Scientist: The target is a thioredoxin family protein from Sulfuricurvum sp.

Target sequence: MHLLLFGTGCDSCRELAATIEEAIRRCEYTVTFEKTSDLHRMLSYGIQSTPSVVLEGKLLSVGKKLTLEEVMAAFDTANAMKTNHPVLQL

Starting nanobody, numbered sequentially: QVQLVESGGGLVQPGGSLRLSCVASGFTVSFPTANWFRQAPGKEREFVAGVIYLDGYTYYADSVKGRFTVSRDDAKNTVYLQMNSLKPEDTGVYYCKRLVKETYRSLWGQGTQVTVSS

Here is the predicted structure of the unmutated complex.
């Protein structure tokens, strides 16, 4: 599965990136982690604040940090839903 | 040792209802997610419905949306799948899968048979 993090320059962005990396290390799934600051891609998802996360092409969160439990739950949910996963504001 | 036990399956006519239960037994643990899957003979296992425990968000496969409802009883450590307006294509073995917070590993039940037939 593929995770896209928007935002690379803020403290919350770096903290969230570290949480996502830990979740990838612990989870039962193979996750490709991409970080970007590309504004065109942000606008294509309707994202106006960072950090924001897209998981399997669906918006997971906007403008907030996620806990390890929240990321692990999102990975499990996305794995369960092969073609669609919930769009979730956490 | 934590185990998941599904129950509530059976034979039911089209248009009927069943309620499945998934009870976690053993040590009390936290489950960030619970998911229901099903598998019919000769078909791949498919996702049915699930819940995220932190906010109670529920999600459904398109084929069951509006007919099936996930609920839970946290005091009993149980997740339910209410199945209404059952169709022959709902026939299969239904599995409960729950993520364990303490290990971030999944537990699976052994499954319960649901048969929808005239």
């Amino acid at each position: 599965m593929h995770l896209l993090l928007f935002g690379t320059g803020c403290d919350s962005c770096r903290e969230l990136a570290a949480t996502i990396e830990e979740a990838i290390r612990r989870c039962e799934y193979t996750v490709t982690f991409e970080k970007t600051s590309d504004l065109h891609r942000m606008l294509s998802y309707g994202i106006q604040s960072t950090p924001s996360v897209v998981l399997e092409g669906k918006l997971l969160s906007v403008g907030k940090k996620l806990t390890l439990e929240e990321v692990m739950a999102a990975f499990d949910t996305a794995n369960a839903m092969k073609t669609n996963h919930p769009v979730l504001q956490l | 040792q934590v185990q998941l036990v599904e129950s509530g399956g059976g034979l039911v006519q089209p248009g009927g209802s069943l309620r499945l239960s998934c009870v976690a037994s053993g040590f009390t643990v936290s489950f960030p997610t619970a998911n229901w899957f099903r598998q019919a003979p000769g078909k791949e296992r498919e996702f049915v419905a699930g819940v995220i425990y932190l906010d109670g968000y529920t999600y459904y496969a398109d084929s069951v949306k509006g007919r099936f409802t996930v609920s839970r009883d946290d005091a009993k450590n149980t997740v339910y799948l209410q199945m209404n307006s059952l169709k022959p294509e709902d026939t299969g073995v239904y599995y409960c899968k729950r993520l364990v917070k303490e290990t971030y590993r999944s537990l699976w039940g052994q499954g319960t048979q649901v048969t929808v037939s005239s």

Colleague: All structures and outcomes here are computed predictions, plausible but unverified by measurement.

Scientist: The first trial makes p.Leu99Phe and p.Ser106Thr in the binder's CDR3. Leu99 rests against target Met72 and Asp76, and Ser106 hydrogen-bonds to target Glu28. What happens?

Colleague: The pair is predicted to be severely damaging, so the starting design remains the reference, our best so far. The model cannot place the variant reliably. Either larger side chain could crowd the interface.

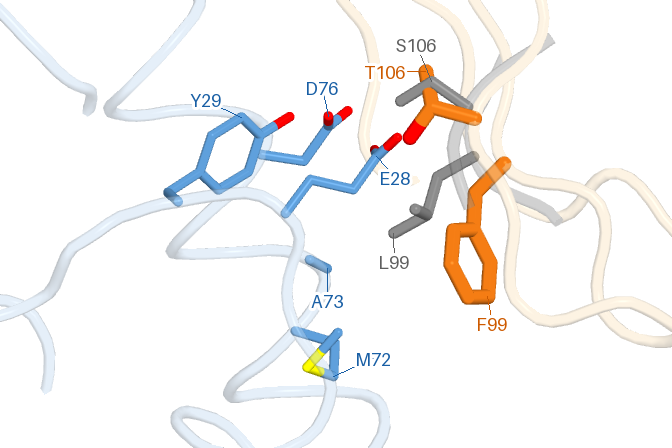
Binder edits p.Leu99Phe and p.Ser106Thr, laid onto the earlier pose near target Glu28, Met72 and Asp76, with old side chains gray, new ones orange and target residues blue. In every panel, a dashed line is a polar contact in that particular model; the description keeps to bonds found in a majority of the models.

Scientist: What about p.Leu54Phe in CDR2, where leucine lies against target Glu70?

Colleague: It is predicted to be harmless, but isn't kept. The ring also reaches target Glu69 and Leu90, and binder Ile52 meets target Leu88. These added contacts bring no evident benefit.

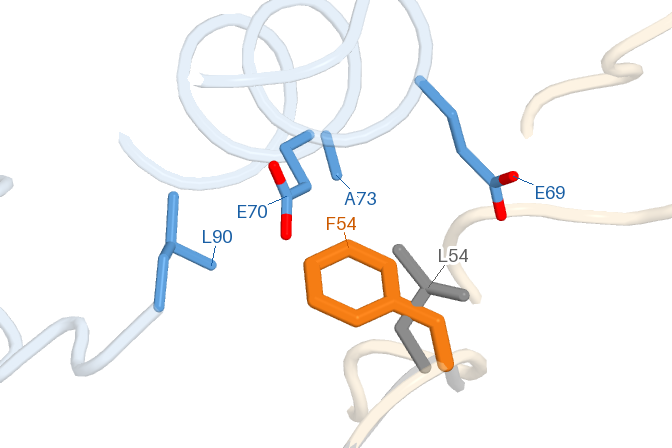
Binder edit p.Leu54Phe beside target Glu69, Glu70 and Leu90.

Scientist: In CDR1, Pro32 contacts target Glu69. How does p.Pro32Ile fare?

Colleague: It is predicted to boost binding and becomes the reference. Isoleucine keeps Glu69 and adds target Ala73, though binder Tyr104 loses Glu69. A branched hydrophobic side chain probably covers the helix surface around that small alanine better.

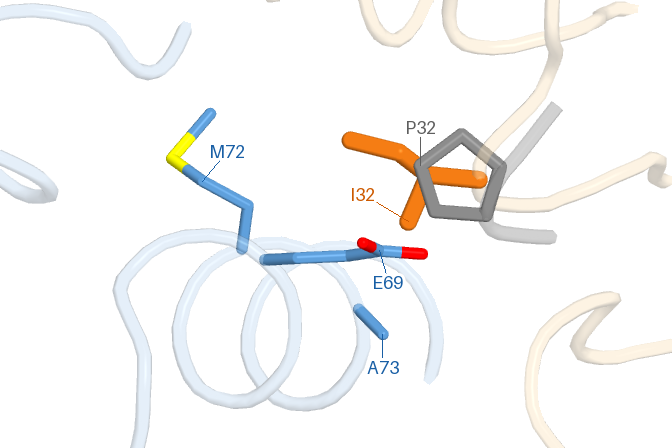
Binder edit p.Pro32Ile beside target Glu69, Met72 and Ala73.

Scientist: Next come p.Ile32Val and p.Tyr104Thr. Ile32 covers target Glu69 and Ala73, while Tyr104 in CDR3 lies against target Arg26, Leu68 and Met72.

Colleague: That variant is far less likely to bind, by the model, and is dropped. No dependable arrangement emerges. Both side chains shrink, and I suspect the loss of the broad ring, but this trial can't separate them.

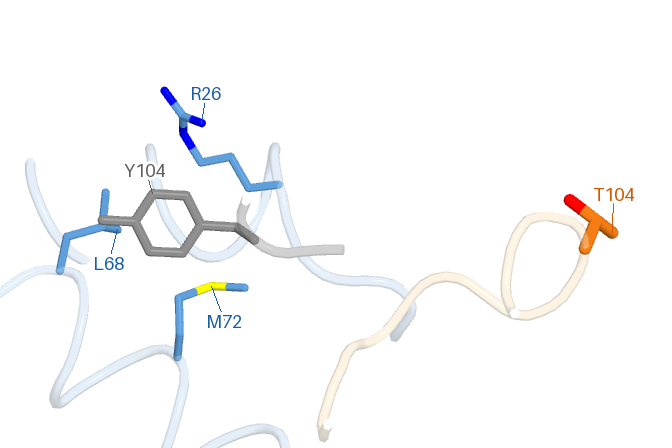
Binder edit p.Tyr104Thr, laid onto the earlier pose near target Arg26, Leu68 and Met72.

Scientist: And p.Ala34Ser with p.Leu54Phe? Ala34 in CDR1 has no consistent target contact, and Leu54 touches target Glu70.

Colleague: Together they are predicted to be advantageous, and both enter the reference. Phe54 spreads over target Glu69, Glu70, Ala73 and Leu88, while binder Asn35 and Lys97 lose their polar links to target Asp76. Ser34 stays out of contact. Phe54 alone was neutral before Ile32 arrived, so its benefit may depend on Ile32 or Ser34, or the serine may help indirectly.

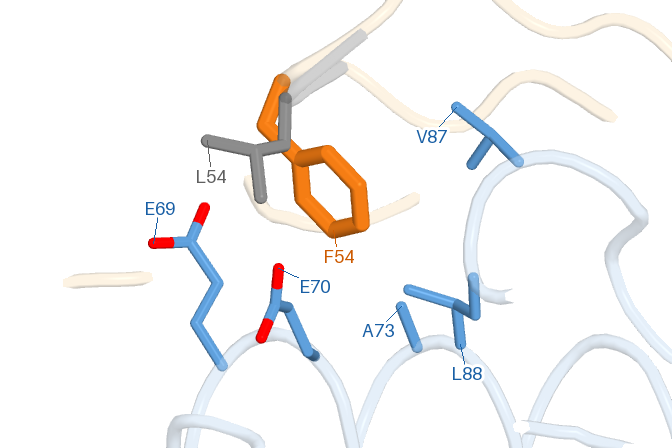
Binder edit p.Leu54Phe beside target Glu69, Glu70, Ala73 and Leu88.

Scientist: How about p.Ile52Phe with p.Ser106Gly? In the reference, Ile52 in CDR2 only grazes target Ala73 and Thr77, and Ser106 grazes target Glu28.

Colleague: They are predicted to diminish binding sharply, and neither stays. Phe52 settles against Ala73 and Gly106 remains marginal, but binder Phe54 loses target Glu69 and Glu70, and binder Thr33 loses packing against target Asp76. The new ring may displace its neighbours, although removing the serine hydroxyl could also matter.

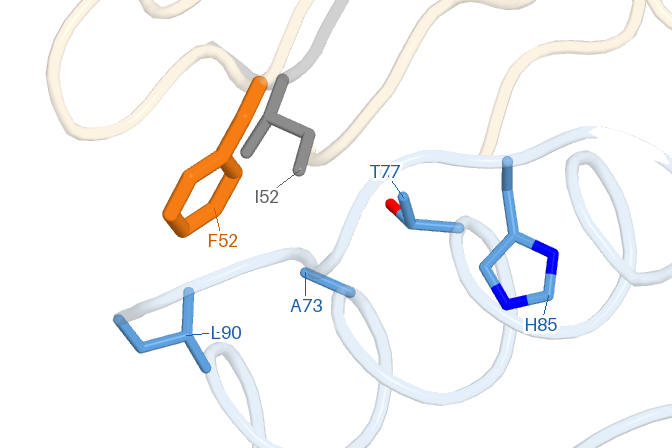
Binder edit p.Ile52Phe beside target Ala73, Thr77 and His85.

Scientist: Take p.Asp55Ser and p.Tyr59Phe, both in CDR2. Asp55 makes no lasting contact, and Tyr59 leans on target Thr77 and Met81.

Colleague: The pair is predicted to be tolerated, leaving the reference unchanged. Ser55 stays clear of the target and Phe59 keeps both partners, suggesting that the ring matters more than its hydroxyl.

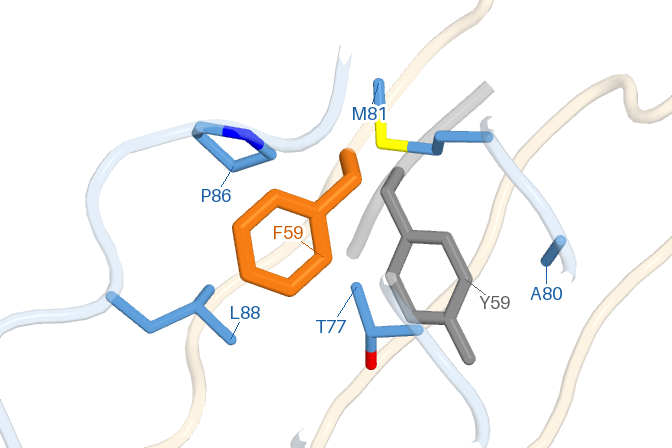
Binder edit p.Tyr59Phe beside target Thr77, Ala80 and Met81.

Scientist: What of p.Ile52Arg and p.Phe54Leu? Ile52 skims target Ala73 and Thr77, and Phe54 covers target Glu69, Glu70, Ala73 and Leu88.

Colleague: The model predicts no real change, so the reference stands. Leu54 retains only Glu70, but Arg52 reaches Ala73 and Leu88, and binder Tyr57 also meets Leu88. These gains may offset the lost ring. Position 52 apparently has room for a long, flexible side chain, at least beside leucine.

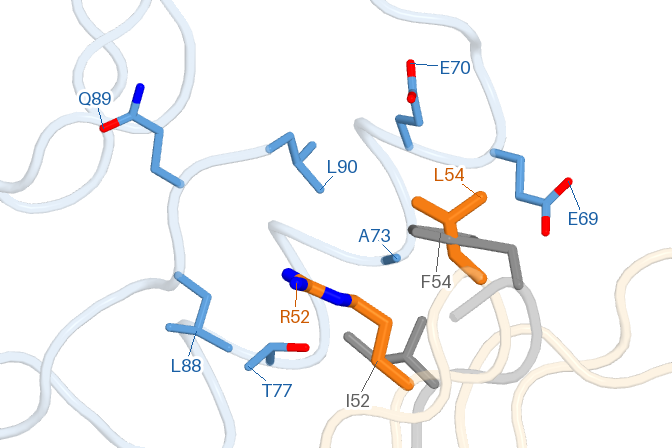
Binder edits p.Ile52Arg and p.Phe54Leu beside target Glu69, Glu70, Ala73 and Leu88.

Scientist: And p.Ile52Pro alone, replacing that same light contact with target Ala73 and Thr77?

Colleague: Proline is predicted to be harmful and is discarded. It touches both just as lightly. Despite new hydrogen bonds elsewhere, binder Ile32 and Phe54 lose target Glu69, and binder Lys97 loses a salt bridge to target Glu28. Its constrained backbone may disturb how CDR2 sits.

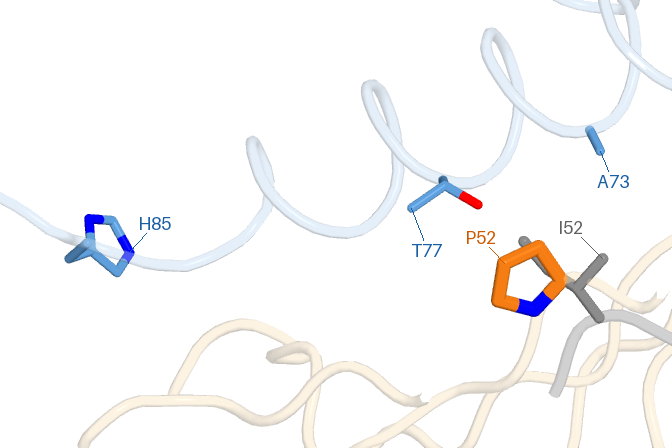
Binder edit p.Ile52Pro beside target Ala73, Thr77 and His85.

Scientist: Then there are p.Asp55Tyr and p.Thr103Asp. Asp55 has no regular partner, and Thr103 in CDR3 brushes target Arg26.

Colleague: These are predicted to be harmless, without displacing the reference. Tyr55 contacts target Leu88 and hydrogen-bonds to the backbone of target Gln89, while Asp103 still only brushes Arg26. The contacts don't explain the lack of gain.

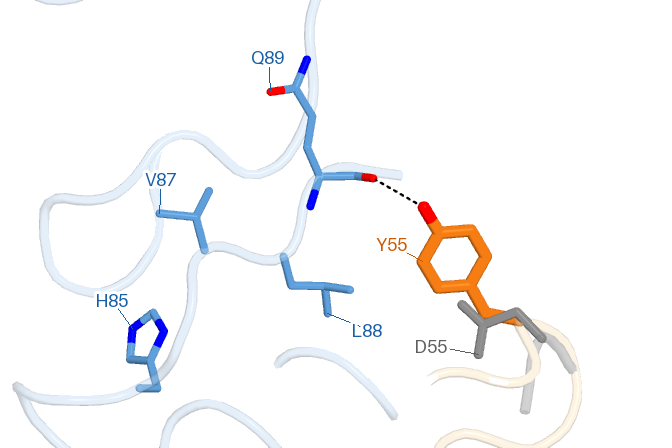
Binder edit p.Asp55Tyr beside target Val87, Leu88 and Gln89.

Scientist: How do p.Ile32Val and p.Tyr57His do? Ile32 sits against target Glu69 and Ala73, and Tyr57 in CDR2 has no stable contact.

Colleague: The variant is about as likely to bind, by the model, and isn't adopted. Val32 keeps both contacts, and His57 just reaches target Leu88. Valine seems sufficient here, which points toward p.Tyr104Thr as the trouble in its earlier pairing.

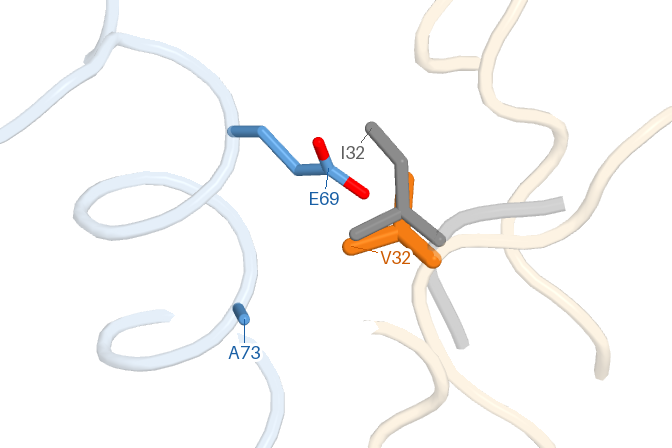
Binder edit p.Ile32Val beside target Glu69 and Ala73.

Scientist: Consider p.Ile52Phe with p.Ser106Ala. Ile52 lightly touches target Ala73 and Thr77, as Ser106 does target Glu28.

Colleague: The combination is predicted to be very damaging and is set aside. The binder shifts, with Phe52 against Ala73 and Ala106 hardly touching Glu28. Binder Phe54 again loses target Glu69 and Glu70. That repetition suggests a rigid ring at 52 fits badly, but both Phe52 variants also lack the Ser106 hydroxyl, so the cause remains open.

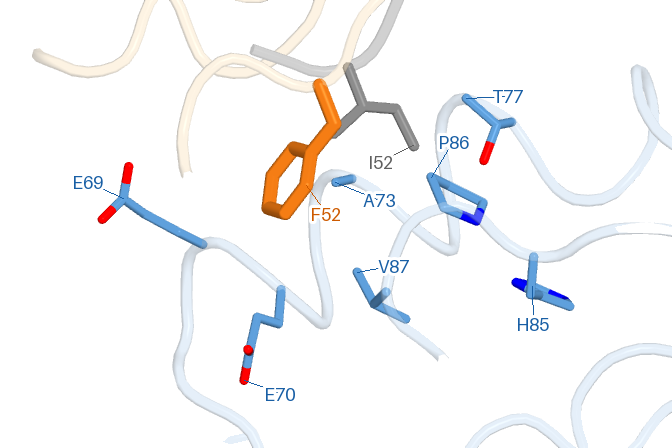
Binder edit p.Ile52Phe beside target Glu69, Glu70, Ala73 and Thr77.

Scientist: Thr33 in CDR1 contacts target Ala73 and Asp76, hydrogen-bonding to the aspartate. What does p.Thr33Met do?

Colleague: It is predicted to diminish binding greatly, so threonine stays. Methionine touches both residues but cannot supply that hydrogen bond. It probably leaves the carboxylate partly covered and short of a partner, and its length may add crowding.

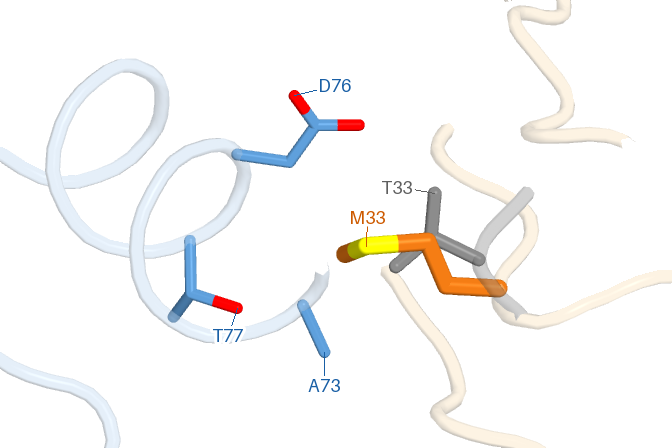
Binder edit p.Thr33Met beside target Ala73, Asp76 and Thr77.

Scientist: What about p.Tyr57Glu with p.Tyr59Phe? Tyr57 has no consistent contact, while Tyr59 rests against target Thr77 and Met81.

Colleague: They are predicted to be tolerated, though neither is carried forward. Glu57 finds no partner, and Phe59 holds Thr77 but loses Met81. Again the hydroxyl at 59 looks dispensable.

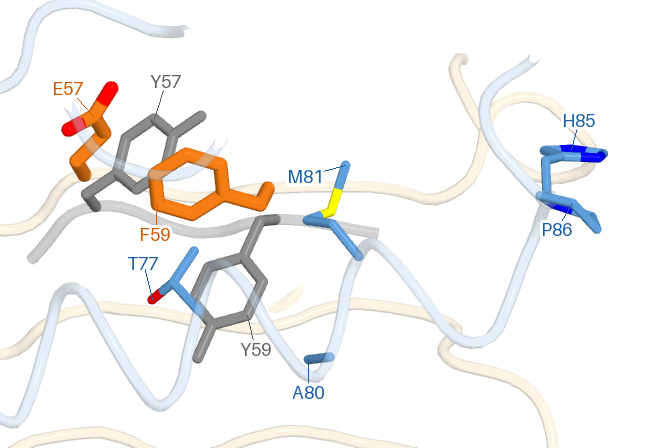
Binder edits p.Tyr57Glu and p.Tyr59Phe beside target Thr77, Met81 and His85.

Scientist: Now p.Asn35Leu and p.Phe54Asp. Asn35 in CDR1 grazes target Asp76, and Phe54 lies across target Glu69, Glu70, Ala73 and Leu88.

Colleague: This variant is less likely to bind, by the model, and the reference holds. Leu35 presses against Asp76, while Asp54 brings a negative charge close to both glutamates. Repulsion and lost packing are plausible causes, as is placing a hydrophobic leucine against a carboxylate.

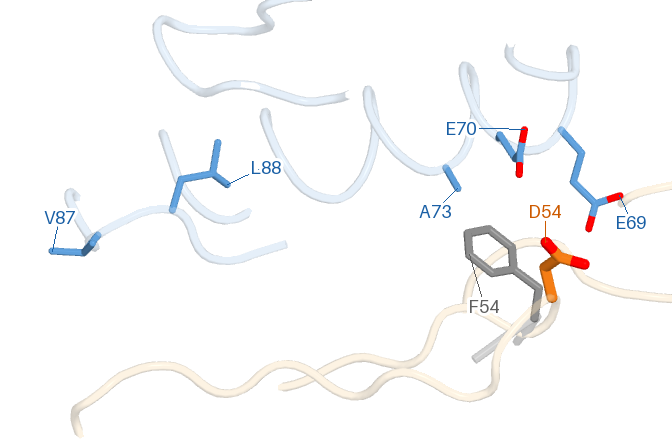
Binder edit p.Phe54Asp beside target Glu69, Glu70 and Ala73.

Scientist: And p.Asp55Asn with p.Tyr57Met? Neither original residue touches the target consistently.

Colleague: The pair is predicted to be helpful and becomes the reference. Met57 nestles against target Leu88, and Asn55 skims target Leu88 and Leu90. Binder Ile52 also gains Leu88, and binder Phe54 gains Leu90. CDR2 seems to gather the target's hydrophobic tail against itself. Flexible methionine and the removal of a charge could both contribute, though earlier variants without Asp55 showed no gain.

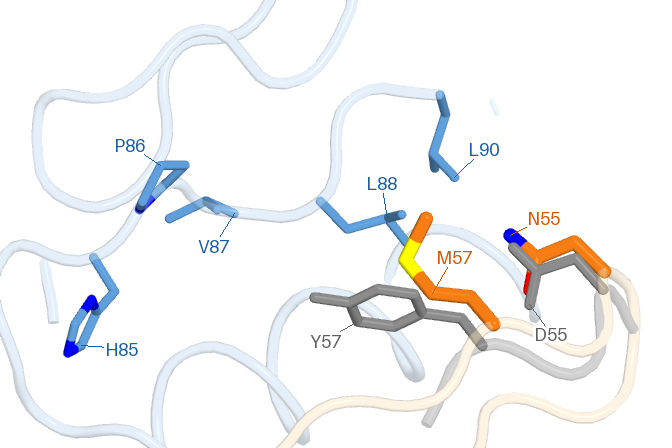
Binder edits p.Asp55Asn and p.Tyr57Met beside target Val87, Leu88 and Leu90.

Scientist: In CDR3, Lys97 forms a salt bridge with target Glu28 and a hydrogen bond with target Tyr29, while Thr103 brushes target Arg26. What follows from p.Lys97Ser and p.Thr103Ala?

Colleague: They are predicted to diminish binding and aren't kept. Neither new residue stays in contact, and binder Ser106 loses its hydrogen bond to Glu28. The lysine is the likelier loss, since serine lacks both its reach and its charge, but the edits aren't separated.

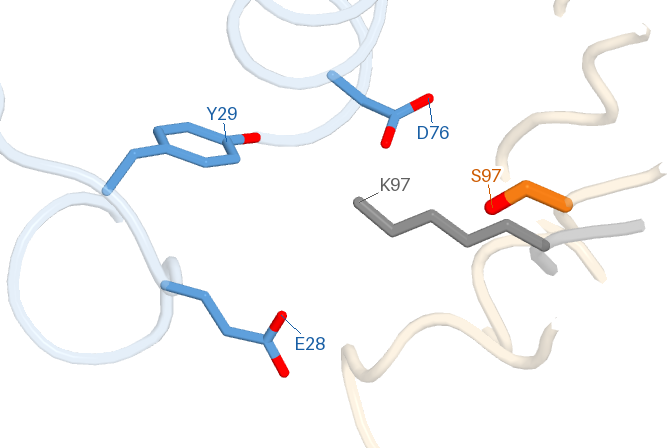
Binder edit p.Lys97Ser beside target Glu28, Tyr29 and Asp76.

Scientist: What about p.Tyr104Asn alone, where the ring meets target Arg26, Leu68 and Met72?

Colleague: It is predicted to be damaging, so tyrosine remains. Asparagine keeps Arg26 and Met72 but loses Leu68, and binder Lys97 loses its salt bridge to target Glu28. A small polar side chain probably cannot fill this largely hydrophobic patch, which also fits the threonine result.

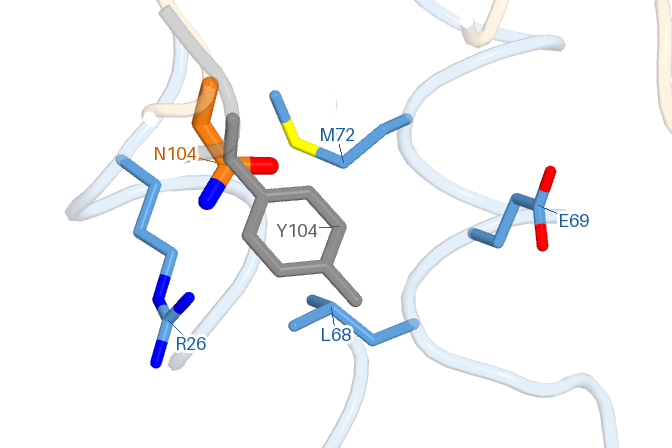
Binder edit p.Tyr104Asn beside target Arg26, Leu68 and Met72.

Scientist: How do p.Thr33Arg and p.Phe54Arg fare? Thr33 touches target Ala73 and hydrogen-bonds to target Asp76. Phe54 covers target Glu69, Glu70, Ala73 and Leu90.

Colleague: Together they are predicted to be very harmful and are rejected. The binder sits differently, with Arg33 forming salt bridges to target Glu28 and Asp76 and hydrogen-bonding to the backbone of target Arg26. Arg54 pairs with Glu69. Complementary charges apparently cannot replace the original close fit, though either edit could be responsible.

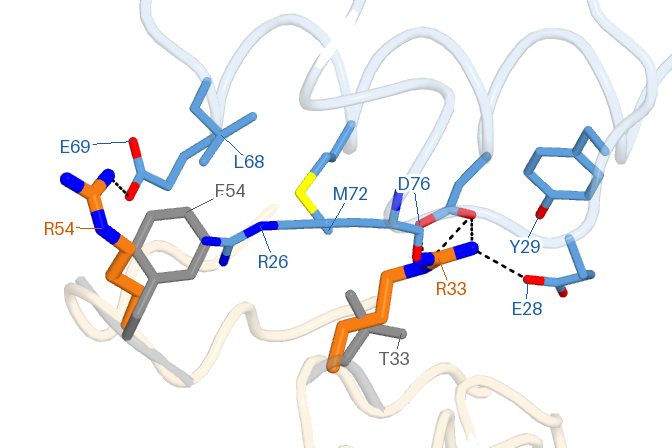
Binder edits p.Thr33Arg and p.Phe54Arg near target Glu28, Glu69 and Asp76, with the old binder laid onto the new pose.

Scientist: Which design comes out best overall?

Colleague: The reference carrying p.Pro32Ile, p.Ala34Ser, p.Leu54Phe, p.Asp55Asn and p.Tyr57Met. It is far more likely to bind than the start, by the model, and its interface is confidently predicted.

Final sequence: QVQLVESGGGLVQPGGSLRLSCVASGFTVSFITSNWFRQAPGKEREFVAGVIYFNGMTYYADSVKGRFTVSRDDAKNTVYLQMNSLKPEDTGVYYCKRLVKETYRSLWGQGTQVTVSS

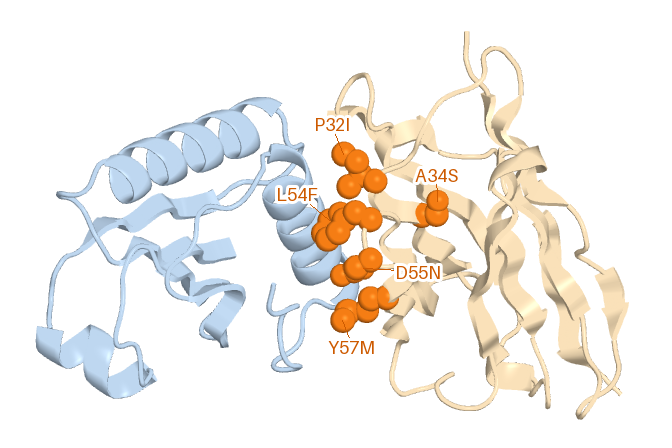
The whole final complex, with the target pale blue, the binder pale orange and side chains that differ from the start as orange spheres.

Scientist: So what does this target want from a binder?

Colleague: The predictions favor hydrophobic coverage held by a few polar anchors. Over target Glu69, Glu70 and Ala73, that means isoleucine or valine at binder position 32 and phenylalanine at 54. Binder Ile52, Phe54 and Met57 cover the tail's Leu88 and Leu90. Aromatic rings suit binder position 59, against target Thr77 and Met81, and 104, against target Arg26, Leu68 and Met72.

The anchors are binder Thr33, a small hydrogen-bond donor to target Asp76, and binder Lys97 and Ser106 at target Glu28. Binder Leu99 contacts target Met72. Binder Phe47, against target Ala80 and Met81, and Lys101, paired with target Glu69, also take part but are never varied.

The predictions argue against long side chains at binder position 33, proline at 52 and small polar residues at 104. Less certainly, because the edits come in pairs, they disfavor phenylalanine at 52 or 99, either charge at 54, and replacing Lys97 or Ser106.